Nanobody substitutions against a YdbL family protein

The binder covers a largely helical surface of its target, a YdbL family protein from Oceanospirillaceae, where lysines and arginines lie among nonpolar side chains. Every structure and binding outcome here comes from computation, not from measurement.

Target sequence: MIKYALKTVMKPFILLTLMFSLANTAWALSLDEAKSQGLVGELSNGYLGLVKNGNAAVKNLVDDINRKRRAAYAAKAKKAGVELKIIEIRIGERLQERANKGEYVQRSNGQWQQK

Starting nanobody sequence: EVQLVESGGGLVQPGGSLRLSCAASGFTITDYTMAWFRQAPGKEREGVSGIDPEIDVAYYADSVKGRFTISSDNAKNTVYLQMNSLRPEDTAVYYCARLPRKKLGGSLSPENAYWGKGTLVTVSS

Numbering runs sequentially along each chain, not by an antibody scheme. The nanobody meets the target through two loops, CDR2 (contacts from positions 52 to 59) and CDR3 (from 101 onward). Substitutions are always in the binder, and each variant is compared with the parent sequence, the best design so far.

Does the D56Y+G106I variant bind the target more tightly than the parent sequence? Prediction: No, binding is weaker. In CDR2, D56 gives up its salt bridge to target K76, and the tyrosine lies against target K68 in a different binding pose. In CDR3, G106 grazes target I65, but isoleucine finds no lasting contact. The lost charge pair may matter, though either substitution could be responsible.

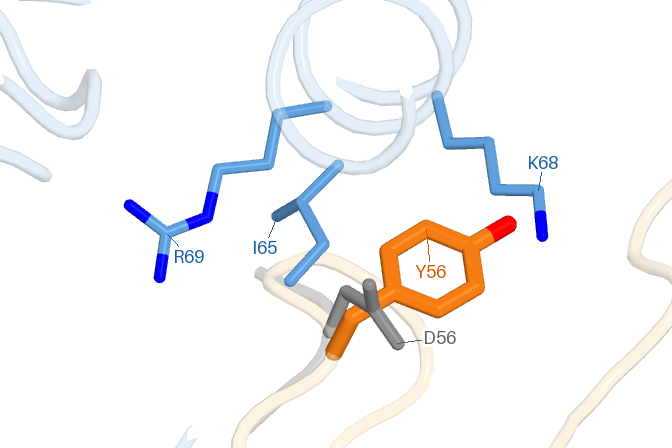
D56Y near target I65, K68 and R69, with the old binder laid onto the new pose; in close-ups the old side chain is gray, the new one orange and target residues blue. Here and below, any dashes link polar atoms that lie close in one sampled model; some don't hold up in repeat predictions, and the text doesn't count them.

Does V57I reduce binding to the target? Prediction: No, it increases it. Valine at this CDR2 position rests on target Y73 alone, while isoleucine also reaches A72 and K76, so the extra carbon probably fills space along the helix. Binder K103 also trades its salt bridge with target D32 for one with target E103. V57I joins the parent sequence.

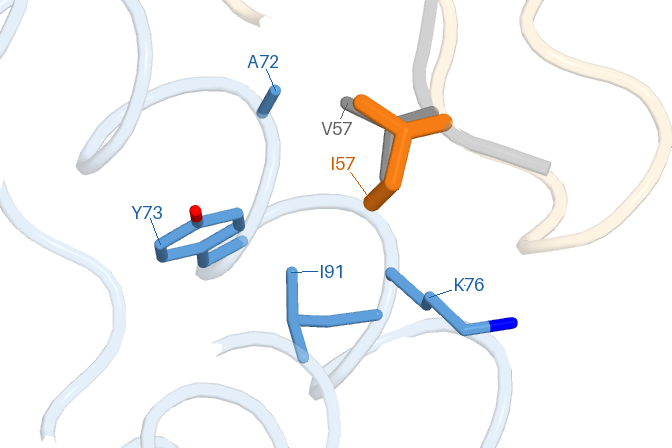
V57I with target A72, Y73, K76 and I91.

What happens to binding when the binder carries A58G? Prediction: Binding stays about level. The CDR2 alanine only brushes target A72, and glycine makes no steady contact. The pose shifts, but the methyl group seems to contribute little. The parent sequence stands.

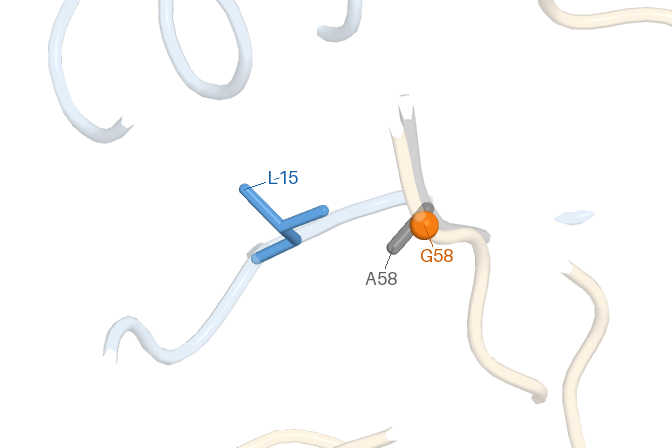
A58G with target L15, the old binder laid onto the new pose.

Does E54F+L104F bind more tightly than the parent sequence? Prediction: No, binding is far weaker. In the parent, binder E54 forms salt bridges with target R94 and R98, while binder L104 nestles against target R69, Y73 and L95 and makes a backbone hydrogen bond to R69. The variant has no reliable pose, so lost charge pairing and crowding are only possible explanations.

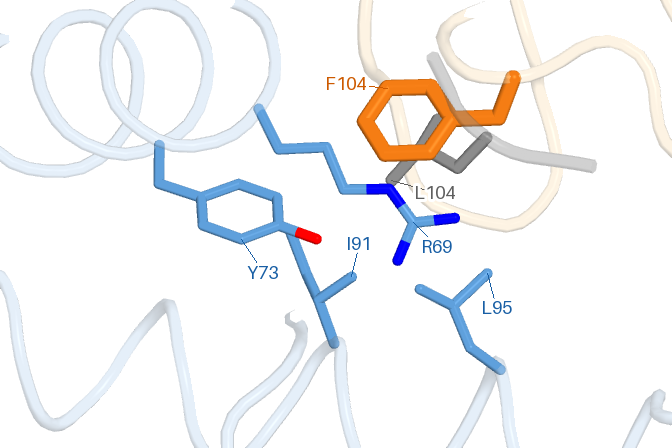
L104F with target R69, Y73, I91 and L95.

Does K102S reduce binding? Prediction: No, it increases it. This CDR3 lysine has no steady partner in the parent, and serine merely skims target R98. Neighbouring binder K103 gains a backbone hydrogen bond to target R69. Removing an unpaired positive charge near a basic surface may help the loop settle. K102S is carried forward.

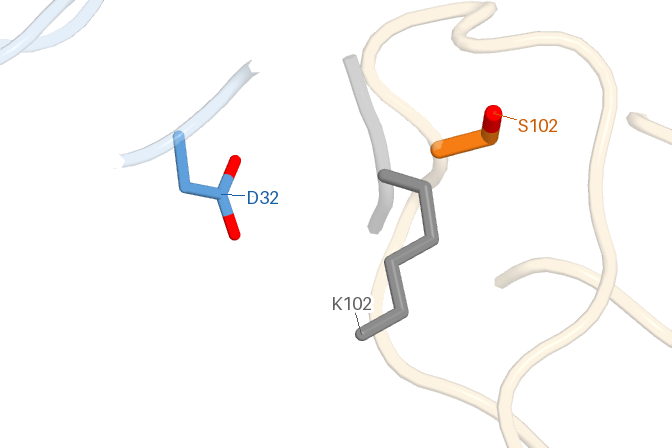
K102S with target D32.

What happens to binding with D56F+R101V? Prediction: Binding deteriorates sharply. Binder D56 loses the charge that pairs with target K76 and K79. Binder R101 lies against target R98 in the parent, despite like charges on R94 and R98. Removing that apparent repulsion does not rescue the variant, which cannot be placed with confidence.

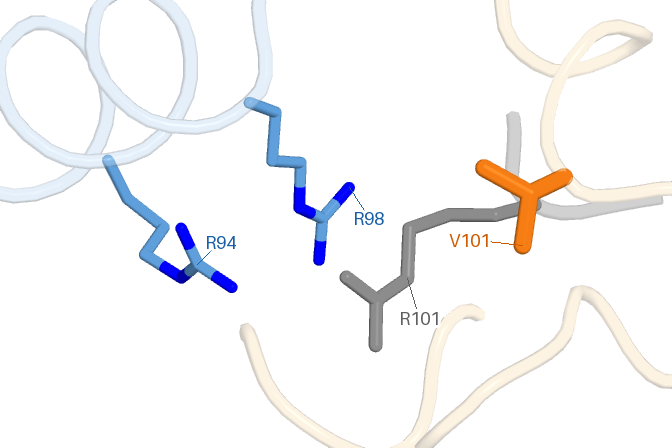
R101V with target R94 and R98, the variant laid onto the earlier design's pose.

Does G105Q bind more tightly than the parent sequence? Prediction: No, binding is weaker. Like glycine, glutamine at this CDR3 position makes only glancing contact with target L31 and I65. Binder S102 gains a hydrogen bond to target D32, but binder K103 loses its backbone bond to target R69, and binder D56 its bridge to target K79. The cost seems to be indirect.

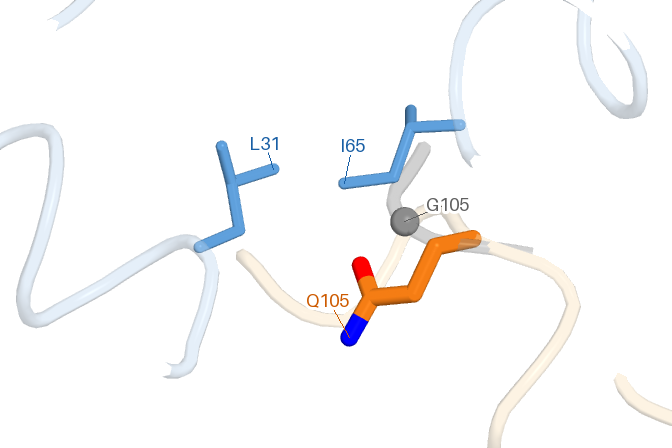
G105Q with target L31 and I65.

Does R101Y+L104W reduce binding? Prediction: Yes, greatly. Aromatic rings replace the binder arginine resting on target R98 and the leucine resting on target L95. No dependable pose emerges. The rings may be too bulky, but their effects cannot be separated.

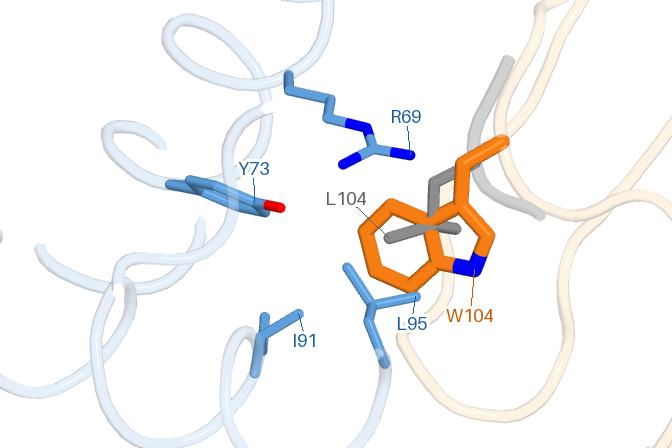
L104W with target R69, Y73, I91 and L95.

What happens to binding with I55L+K103D? Prediction: Binding improves. In CDR2, leucine drops isoleucine's backbone hydrogen bond to target K76 but extends its packing from target I91 and R94 to L95 and R98. In CDR3, aspartate keeps the backbone bond to target R69 and pairs with target K35, although target E103, the lysine's former partner, is now a nearby like charge. Broader packing and the new charge pair may both help. Both substitutions enter the parent sequence.

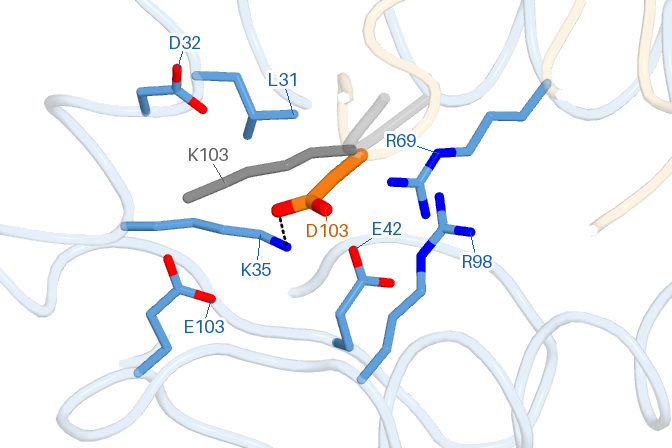
K103D with target L31, D32, K35, E42, R69, R98 and E103.

Does L55Q+D103Q bind more tightly than the parent sequence? Prediction: No, binding is much weaker. Binder Q55 makes a backbone hydrogen bond to target K76 but no longer reaches target L95 or R98. Binder Q103 lies against target D32, without the bonds to K35 and R69. The pose shifts, drawing binder L104 off target R69 and Y73. Glutamine apparently cannot stand in for the nonpolar side chain, the charge, or both.

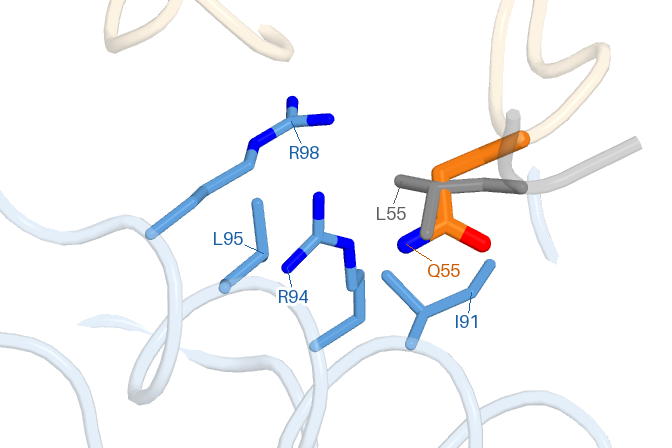
L55Q with target I91, R94, L95 and R98.

Does L104T+G105P reduce binding? Prediction: Yes, it reduces it. In a shifted pose, threonine touches target I65 in place of leucine's contacts with R69, Y73 and L95, and the backbone bond to R69 goes. Proline holds no steady contact. A shorter side chain and a stiffer loop are both plausible causes.

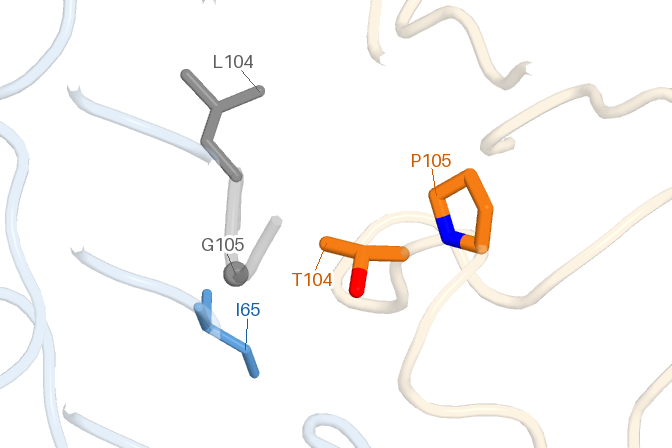
L104T+G105P with target I65, the old binder laid onto the new pose.

What happens to binding with E54D? Prediction: Binding is essentially unchanged. The shorter acid stops packing against target R94 but keeps the salt bridges to R94 and R98, suggesting that charge matters more than length here. The parent sequence keeps E54.

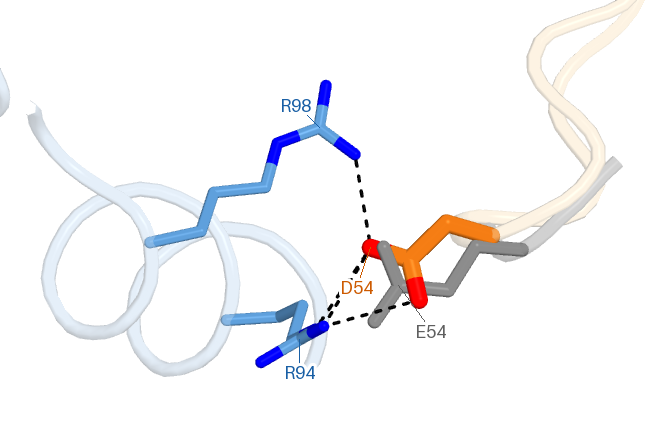
E54D with target R94 and R98.

Does G105E bind more tightly than the parent sequence? Prediction: No, binding is far weaker. Glutamate packs against target I65, which glycine only grazes, but the pose shifts. Binder E54 loses its bridge to target R98, and binder L55 leaves target I91 and R94 for Y73. New contacts elsewhere apparently do not make up for this disturbance of CDR2.

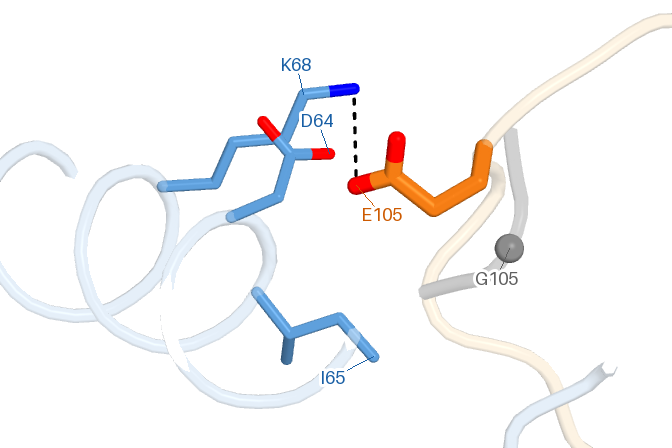
G105E with target D64, I65 and K68, the old binder laid onto the new pose.

Does I57V+D103Y reduce binding? Prediction: Yes, by a large margin. Valine withdraws from target Y73, K76 and I91 and only brushes A72. Tyrosine reaches target L95 but forfeits the bonds to K35 and R69, and the pose moves. Valine's earlier showing suggests that it accounts for some of the loss.

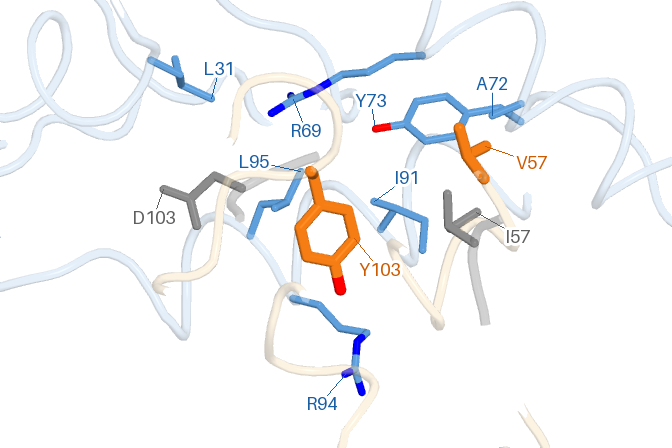
I57V+D103Y with target L31, R69, A72, Y73, I91, R94 and L95.

What happens to binding with S102G? Prediction: Binding deteriorates. Serine has no steady target contact in the parent and glycine scarcely meets target L31, yet binder D103 loses its backbone bond to target R69. Glycine may leave the loop too flexible, so serine stays.

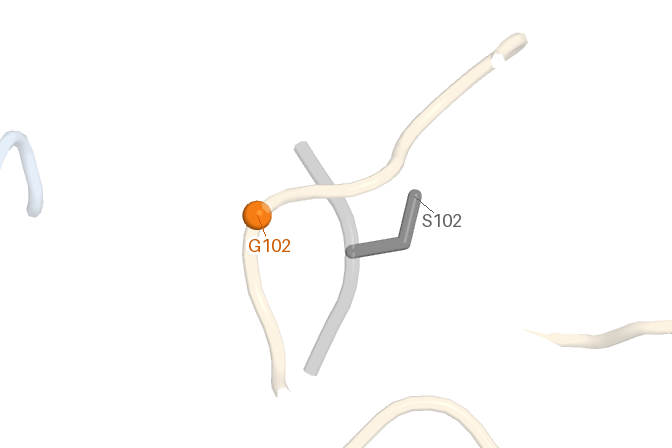
S102G, with no target residue close enough to be drawn.

Does E54D+G105E bind more tightly than the parent sequence? Prediction: Yes, it binds more tightly. Binder D54 keeps both salt bridges to target R94 and R98. Binder E105 now hydrogen bonds to the backbone of target L31 and packs against L31 and I65. Alone, E54D is neutral and G105E very costly, so the gain depends on the combination. Perhaps the shorter acid lets both loops seat at once. Both substitutions are carried forward.

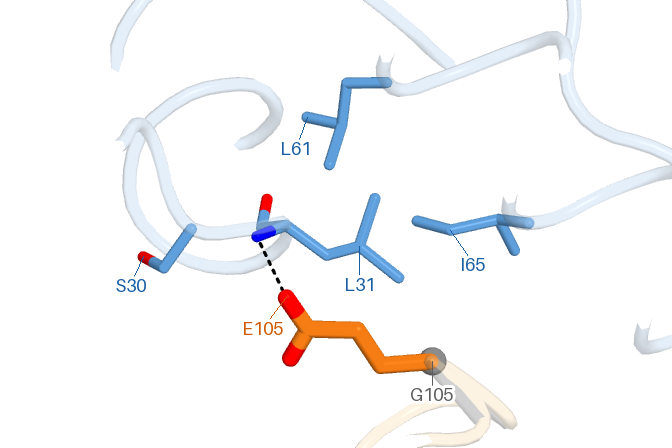
G105E with target S30, L31, L61 and I65.

Does I57M+S107G reduce binding? Prediction: Yes, it reduces it. Methionine keeps isoleucine's contacts with target Y73, K76 and I91 and adds A72, while glycine in CDR3 loses serine's light touch on target K68. The contacts do not explain the decline, though both new residues are more flexible.

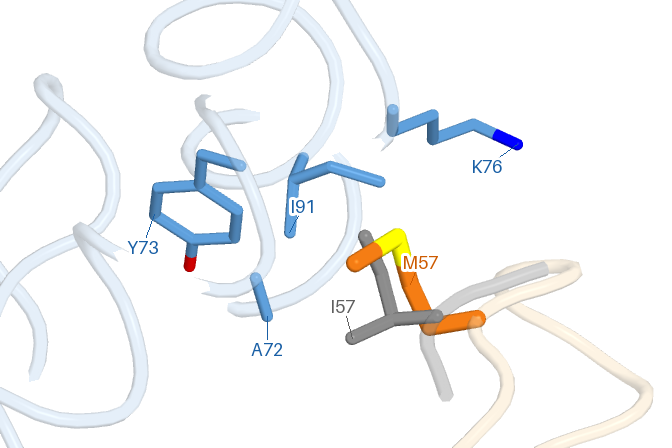
I57M with target A72, Y73, K76 and I91.

What happens to binding with L55I+R101I? Prediction: Binding deteriorates severely. The pair replaces the leucine spanning target I91, R94, L95 and R98 and the arginine lying against R98, and no trustworthy pose results. Earlier designs dock with I55, which casts suspicion on R101I without isolating it.

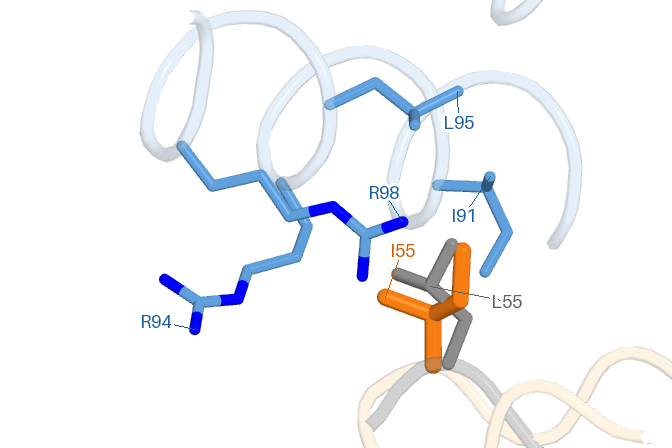
L55I with target I91, R94, L95 and R98, the variant laid onto the earlier design's pose.

The best design overall carries E54D+I55L+V57I+K102S+K103D+G105E. It is predicted to bind far better than the starting nanobody, with a confidently modelled interface.

Final sequence: EVQLVESGGGLVQPGGSLRLSCAASGFTITDYTMAWFRQAPGKEREGVSGIDPDLDIAYYADSVKGRFTISSDNAKNTVYLQMNSLRPEDTAVYYCARLPRSDLEGSLSPENAYWGKGTLVTVSS

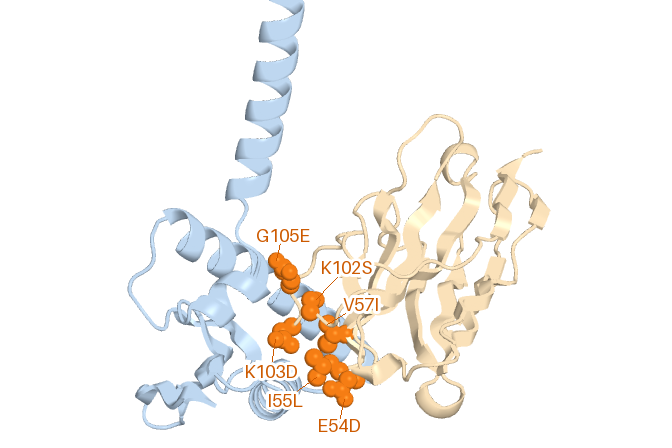
The final complex, with the target pale blue, the binder pale orange and side chains that differ from the start as orange spheres.

The predictions favor a binder that meets this target's positive charges with acids: D52 and D54 at target R98, D54 also at R94, D56 at target K76, and D103 at target K35 and R98. They favor medium-sized aliphatic side chains between those charges, with binder L55 against target I91 and L95, I57 against Y73 and I91, and L104 against R69 and Y73. Binder Y59 covers target K68 and A72.

In CDR3, the predictions favor serine over lysine or glycine at 102, intact backbone hydrogen bonds to target R69, and glutamate at 105 when accompanied by D54. They argue against swapping interface acids for aromatic rings and against replacing binder L104 or R101, although those changes appear only in pairs. R101 deserves particular caution: it sits beside a like charge, yet every variant lacking it loses a reliable modelled pose.